A minibinder for a DjlA N-terminal domain protein

The site on this target, a co-chaperone DjlA N-terminal domain-containing protein from Eubacteriales, posed a problem of mixed chemistry. Its helices presented aromatic and aliphatic side chains among many glutamates, so a binder had to cover a greasy surface without burying charges that lacked partners. All structures and binding outcomes described here came from computation, not measurement.

Target sequence: MFLKELNKEEGIAFINLVSIFADVDNEFAKEEKVLLKEYKEELEIEDKEIYNLKYEDIIELIRKSSDRSKRIIYFELVGLSLVDGEYEDKEVDFLENLASELKITRATKIAIANYFYNFTDVYNFTTVDAENNIKLLKEQAEKILG

Starting binder, 65 residues: MSEEEQEIFNFYVAKAEELKERMENTDDPEEKKKIKGEVGFLLFRALTVGLDPSQIKFLISIVKN

The two are predicted to dock like this:
């Protein structure tokens, strides 16, 4: 849904960021191929369209993007950090540097962290009104991305 | 529901079932923590790819045990 808002260049940049982020965390590398396949399908990008970008080139490309697109990219990578169940210093450092490069505000970083805290335990969703809680999470994400 | 929407939902159901089985087959606290993280990521992805709340509730019912 949010990733579909990215244009082709931004989508390719995001695919490259996922690969770079996976290299920061060796345990994440096992899931990388499956996750990249899912992202390519959501972004509607074929393998033949993908070209490699260095981190610096990715940042230069994304700096020209809208604030919403920058927030989507950061938001999705923070969400990706959930996948291994551990939060390592290297992942923290990578995401902090990325947020700085994309000019993500401290308030937005905090809001994103609070959003993803909801996903740390499935029992956060087991209230009597689970469907309403899920609906509110969708609205919260839209509000964060602005 | 379109064929594409059904395929996406079936993919997430299959992933949820795999995670449930892994959780049931381990007593290792570190493996349980990793599986909880993967469940959180699954629900995040399901929410953002556009599954509706009833479909996400169904995924939760699978992984909750």
């Amino acid at each position: 849904m949010f990733l579909k808002e990215l244009n082709k260049e931004e989508g390719i940049a995001f695919i490259n960021l996922v690969s770079i982020f996976a290299d920061v965390d060796n345990e994440f590398a096992k899931e990388e191929k499956v996750l990249l396949k899912e992202y390519k399908e959501e972004l509607e990008i074929e393998d033949k369209e993908i070209y490699n970008l260095k981190y610096e080139d990715i940042i230069e490309l994304i700096r020209k993007s809208s604030d919403r697109s920058k927030r989507i990219i950061y938001f999705e990578l923070v969400g990706l950090s959930l996948v291994d169940g551990e939060y390592e210093d290297k992942e923290v450092d990578f995401l902090e540097n990325l947020a700085s490069e994309l000019k993500i505000t401290r308030a937005t970083k905090i809001a994103i962290a609070n959003y993803f805290y909801n996903f740390t335990d499935v029992y956060n969703f087991t209230t009597v009104d689970a469907e309403n809680n899920i609906k509110l999470l969708k609205e919260q994400a839209e509000k964060i991305l602005g | 529901m379109s064929e594409e929407e059904q395929e996406i939902f079936n993919f997430y159901v299959a992933k949820a079932e795999e995670l449930k089985e892994r959780m049931e087959n381990t007593d290792d606290p570190e493996e349980k923590k990793k599986i909880k993280g993967e469940v959180g990521f699954l629900l995040f992805r399901a929410l953002t790819v556009g599954l509706d709340p009833s479909q996400i509730k169904f995924l939760i019912s699978i992984v909750k045990n």

The binder's second helix lay across the site, with F41 and F44 on hydrophobic surface and R45 beside target E42 and E76. Its third helix reached from target V122 to I134. Each variant was made from the best design so far, called the parent, and compared with it.

The first variant, G37L with D52Y, was level with the parent by the score. On the second helix, leucine reached target L82, A113, F116 and Y117, where glycine had only grazed the surface, while the loop tyrosine found no lasting partner. The binder also shifted on the target, so the added packing may have been offset elsewhere. Neither swap was kept.

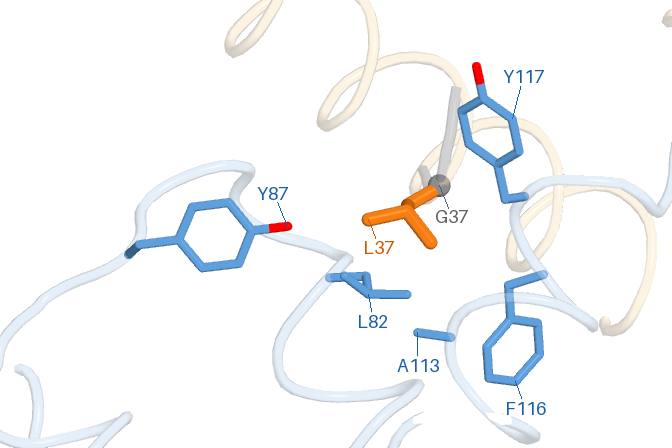
G37L near target L82, A113, F116 and Y117, with the old binder laid onto the new pose, the old side chain gray, the new one orange and target residues blue. In every panel, a dashed line is a polar contact in that particular model; a bond that most other predictions lack is treated as absent in the text.

Pairing G40F with F44H left predicted affinity about the same, and the parent stayed. Binder F44 had sat among target F75, E76, G79, Y115, F116 and F119. Histidine kept the aromatic neighbors and hydrogen-bonded to E76 and Y115, while the new F40 lay against target T120 and Y123. These gains may have balanced the loss of a more hydrophobic ring.

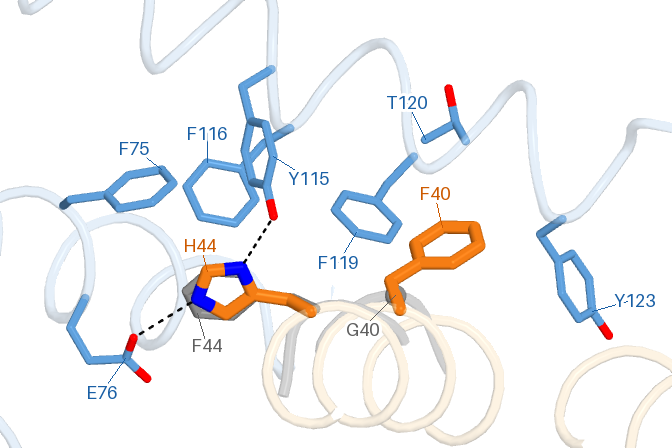
F44H and G40F with target F75, E76, Y115, F116, F119, T120 and Y123.

R45F and K57R together were strongly disfavored by the calculation. Binder R45 had rested on target Y39 and formed salt bridges with E42 and E76, and K57 had touched target E131. The variant could not be placed reliably. A phenyl ring cannot pair with carboxylates, which made R45F the likelier cause.

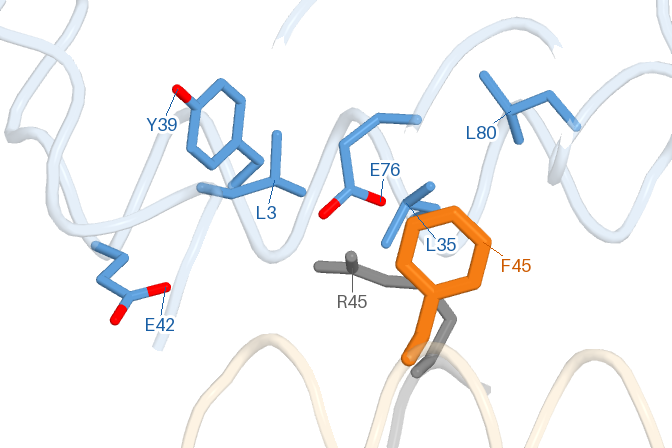
R45F amid target L35, Y39, E42, E76 and L80.

With E30D and R45S, predicted affinity was far lower, and no dependable binding mode emerged. The first swap shortened an acid that had lain near target E86, and the second removed the arginine's charge and reach. That both an aromatic and a small polar replacement fared badly suggested a need for the salt bridges, although neither was tested alone.

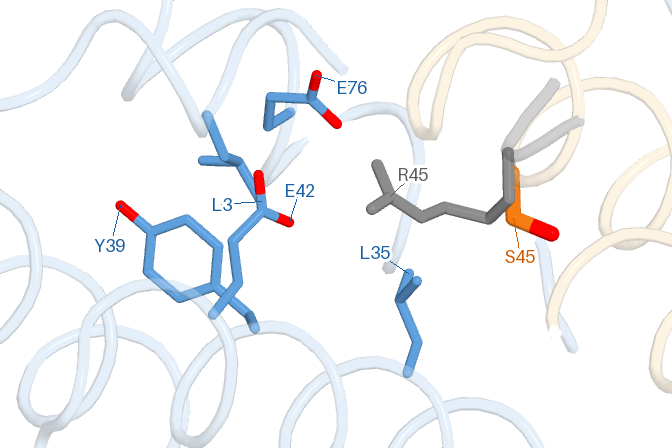
R45S with target L3, L35, Y39, E42 and E76.

The single swap L43F was predicted to boost binding, and this variant became the parent. On the second helix, leucine had touched target F119 and F125, whereas phenylalanine met F119 and V122. Binder M23, K36 and V39 also came against target Y123, while K64 left target T126. The broader ring probably seated this side of the binder better on an aromatic patch.

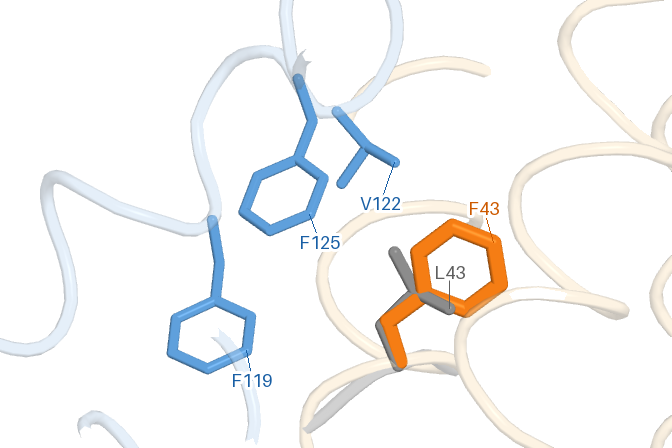
L43F beside target F119, V122 and F125.

A variant carrying K33H and F43M was inferior by the score. Binder position 33 stayed at the fringe of target G85 and E86. Methionine still reached target F119 and V122, although binder L47 slipped off F119. The similar contacts explained little, but a rigid ring may have suited the patch better than a flexible chain.

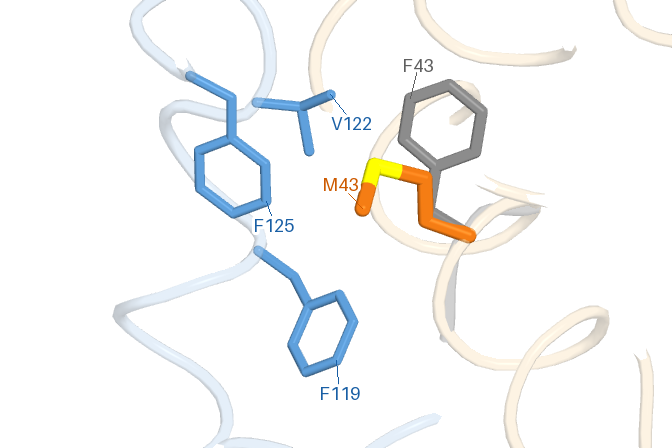
F43M beside target F119, V122 and F125.

I56Q, on the third helix, was predicted to diminish binding sharply. Glutamine still touched target I134, as isoleucine had, but binder L51 lost its backbone hydrogen bond to target K138, and binder L47 and I60 parted from target F119 and V122, respectively. The branched hydrocarbon apparently supported the surrounding interface in a way that a polar amide could not.

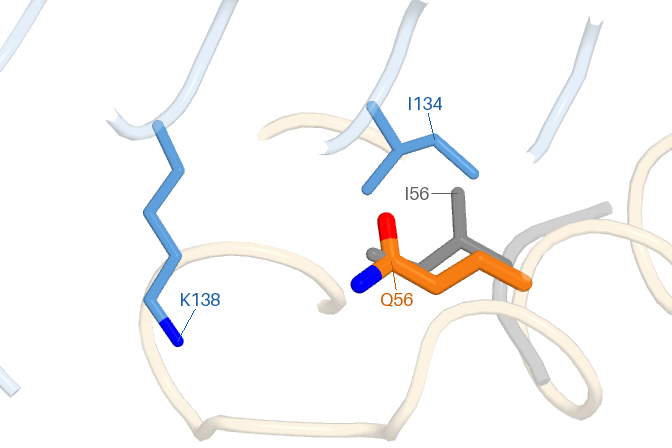
I56Q with target I134 and K138.

Combining V39I, F41H and K57A gave lower predicted affinity. Histidine kept the phenylalanine's contacts with target L80 and V83 but lost L35 and G79. Binder I39 held target Y123 without V122, and A57 held target E131 without A130. A polar ring on aliphatic surface was a plausible liability, though the cost could not be assigned to one swap.

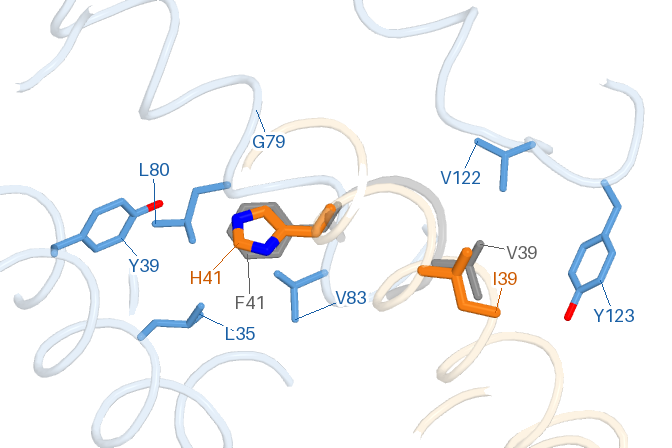
F41H and V39I with target L35, G79, L80, V83, V122 and Y123.

The calculation heavily disfavored K34I with F44H and gave no trustworthy arrangement of the complex. Binder K34 had formed a salt bridge with target E31, and F44 had filled the aromatic pocket. F44H had been tolerated earlier alongside G40F, so the drop could have reflected the missing salt bridge, the absence of compensation from F40, or both.

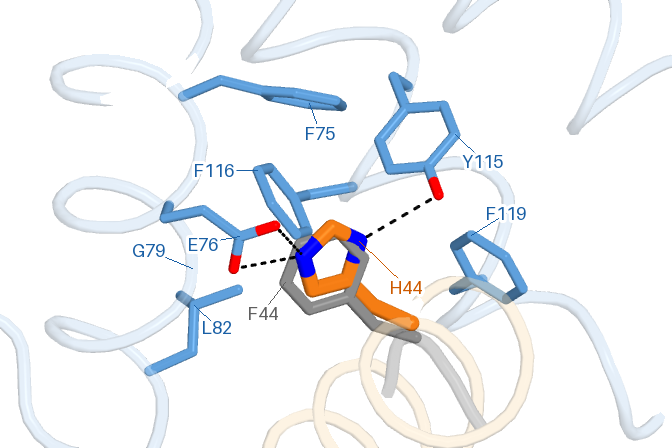
F44H among target F75, E76, G79, Y115, F116 and F119.

F11L, K36E and F44L made a variant far inferior by the score, and its position on the target was uncertain. In the parent, binder F11 had lain against target E38, and K36 against target Y123. Leucine at 44 may have underfilled the pocket lined by target F75, Y115, F116 and F119, and an added acid may have been unwelcome near an acidic target.

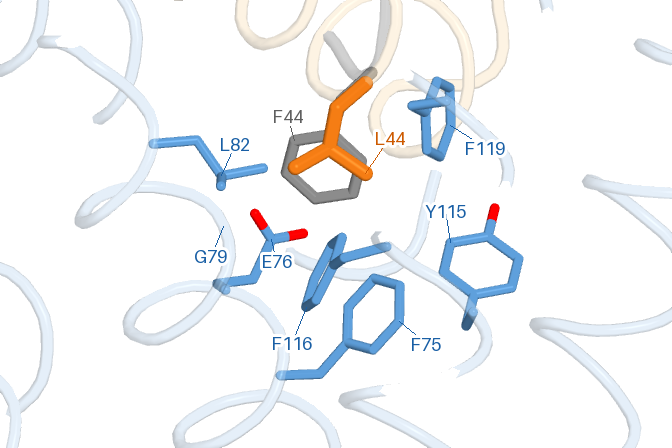
F44L among target F75, E76, G79, Y115, F116 and F119.

Predicted affinity was higher with G40L and K64Q, and both were carried forward. Leucine reached target T120 and Y123 from a position where glycine had offered almost no contact. Near the binder's C terminus, glutamine kept the lysine's hydrogen bond to the backbone of target F125 and traded packing on Y123 for a bond to its backbone. Either the filled space or the amide's bonding could have been responsible.

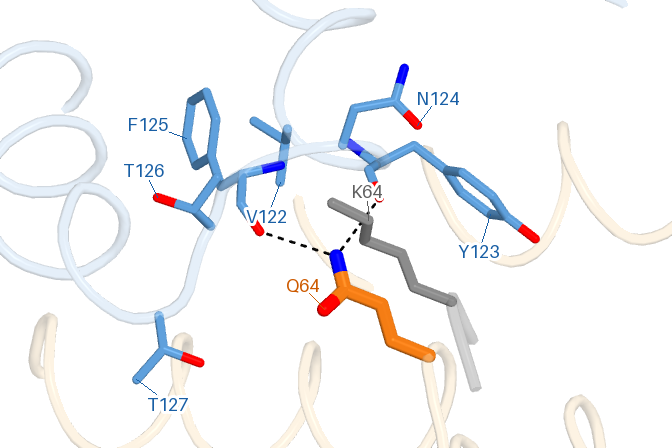
K64Q along target V122, Y123, N124, F125, T126 and T127.

K36T with L51E was predicted to diminish binding greatly. Threonine lost the long lysine's contact with target Y123, and binder loop position 51 lost its backbone hydrogen bond to target K138. The glutamate formed no steady salt bridge with that lysine. Since a backbone bond does not use the side chain directly, leucine may have served to hold the loop in place.

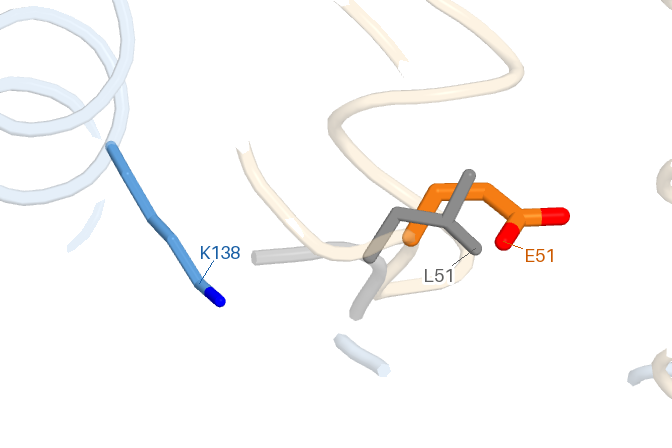
L51E near target K138.

The calculation was indifferent to F11W with E38Q, and the parent was retained. On the first helix, tryptophan rested on target E38 as phenylalanine had. The binder's own E38 had sat close to the like charge of target E31, and glutamine turned that encounter into a hydrogen bond. The contacts did not explain why this brought no net gain.

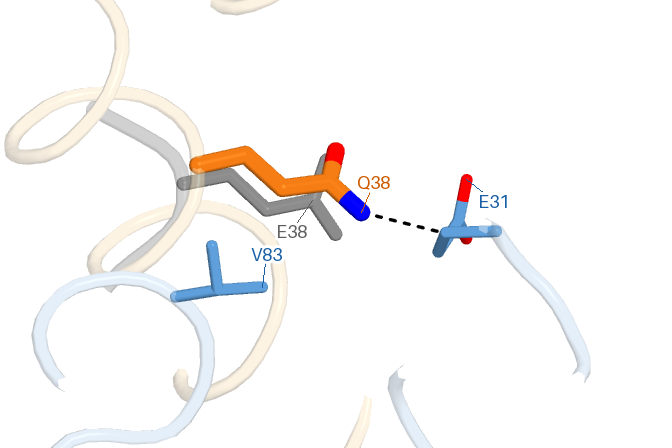
Binder swap E38Q with target E31 and V83.

I8L, E38L and K57A together were superior by the score and defined the next parent. Binder position 8 had no steady target contact before or after. L38 replaced the acid near target E31 with nonpolar packing, while A57 gave up the lysine's hydrogen bond to the backbone of target T127 and sat against A130 and E131. Leucine may have helped by adding hydrophobic surface as well as removing charge, but no swap was isolated, and K57A had also appeared in a disfavored variant.

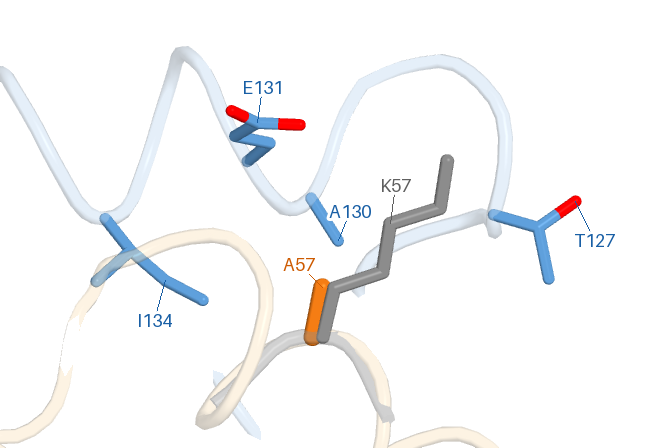
K57A with target T127, A130, E131 and I134.

Predicted affinity was much lower for K36W, V49Y and G50V, which yielded no reliable model of the complex. Binder K36 had touched target Y123, V49 had touched target E42, and G50 had skimmed target M1 and K138. All the swaps added bulk, and valine may also have strained the loop after the second helix, since glycine allows backbone angles that valine resists.

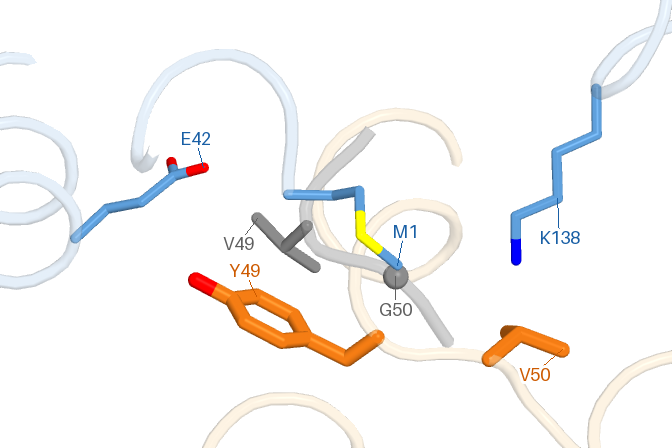
V49Y and G50V near target M1, E42 and K138, with the variant laid onto the parent's pose.

The set G37L, F41I and I56N was strongly disfavored by the calculation, leaving the binding geometry unresolved. Binder F41 had spanned target L35, G79, L80, L82 and V83, and I56 had met target I134. G37L had been tolerated in an earlier background, so suspicion fell on the lost ring at 41 and on another polar amide at 56.

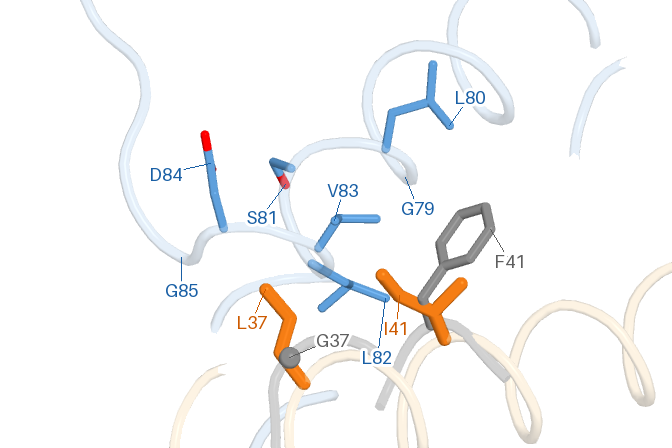
F41I and G37L near target G79, L80, L82 and V83, with the variant laid onto the parent's pose.

S2T with G37N made little difference to predicted binding and was not kept. Binder position 2 remained without a steady partner. Asparagine leaned on target V83 and hydrogen-bonded to the backbone of D84, where glycine had hardly made contact. Binder K34 gained a salt bridge with target E27 but also approached the like charge of target K30.

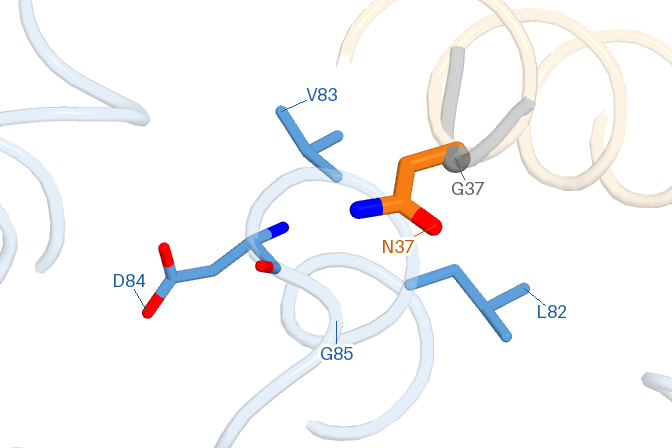
G37N beside target L82, V83, D84 and G85.

D52T alone was on a par with the parent by the score and was not adopted. The loop aspartate had made no lasting target contact, and threonine only brushed target K138. As with the earlier tyrosine, this side chain seemed to contribute little to the interface.

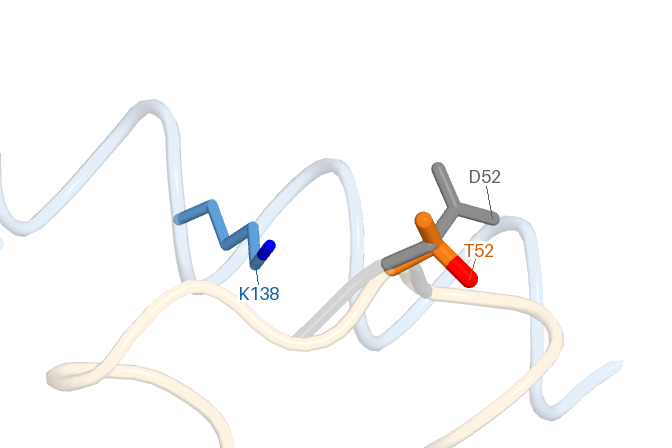
D52T near target K138.

On its own, G37N was neither favored nor disfavored by the calculation, so the parent stood. Asparagine again added contact with target V83 and a bond to the backbone of D84, and binder K34 again neared target K30. That repulsion, or the cost of stripping water from the amide, may have cancelled the benefit.

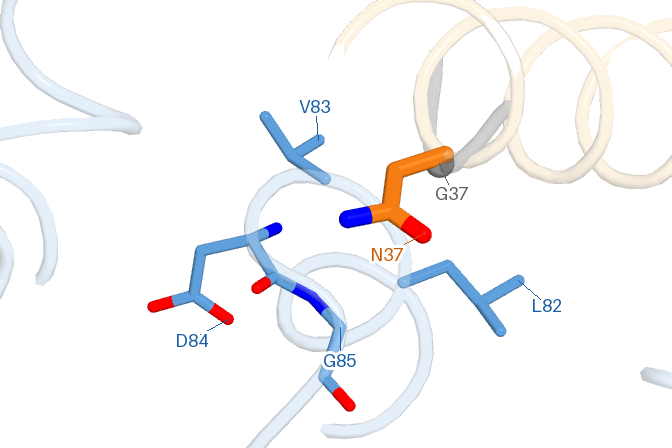
G37N with target L82, V83, D84 and G85.

The best design overall carried I8L, E38L, G40L, L43F, K57A and K64Q. It was far superior to the start by the score, and its interface was modelled with confidence.

Final binder: MSEEEQELFNFYVAKAEELKERMENTDDPEEKKKIKGLVLFLFFRALTVGLDPSQIAFLISIVQN

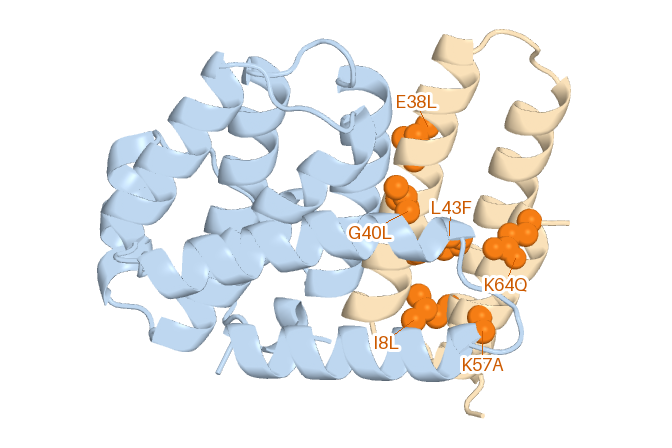
The whole final complex, with the target pale blue, the binder pale orange and side chains that differ from the start as orange spheres.

The predictions favored a hydrophobic, aromatic face on the binder's second helix, with phenylalanine at 41 against target L35, L80 and V83, at 43 against target F119 and V122, and at 44 among target F75, F116 and F119. Beside these rings they favored arginine at 45, paired with target E42 and E76. On the third helix they favored nonpolar isoleucine at 56 against target I134, preceded by a loop whose L51 backbone bonded to target K138. The evidence was cleanest for binder F43 and I56, which were tested by single swaps. Leucines at 38 and 40, alanine at 57 and a backbone-bonding glutamine at 64 were favored only in combinations.

The calculation disfavored variants that removed binder R45, put a polar amide at 56, gave up phenylalanine at 41 or 43, or brought bulk or charge into positions 49 to 51. Every variant that replaced binder K34 or K36 also fared badly, though always with other swaps present. Extra contacts at binder position 37 and changes at 52 brought no predicted gain.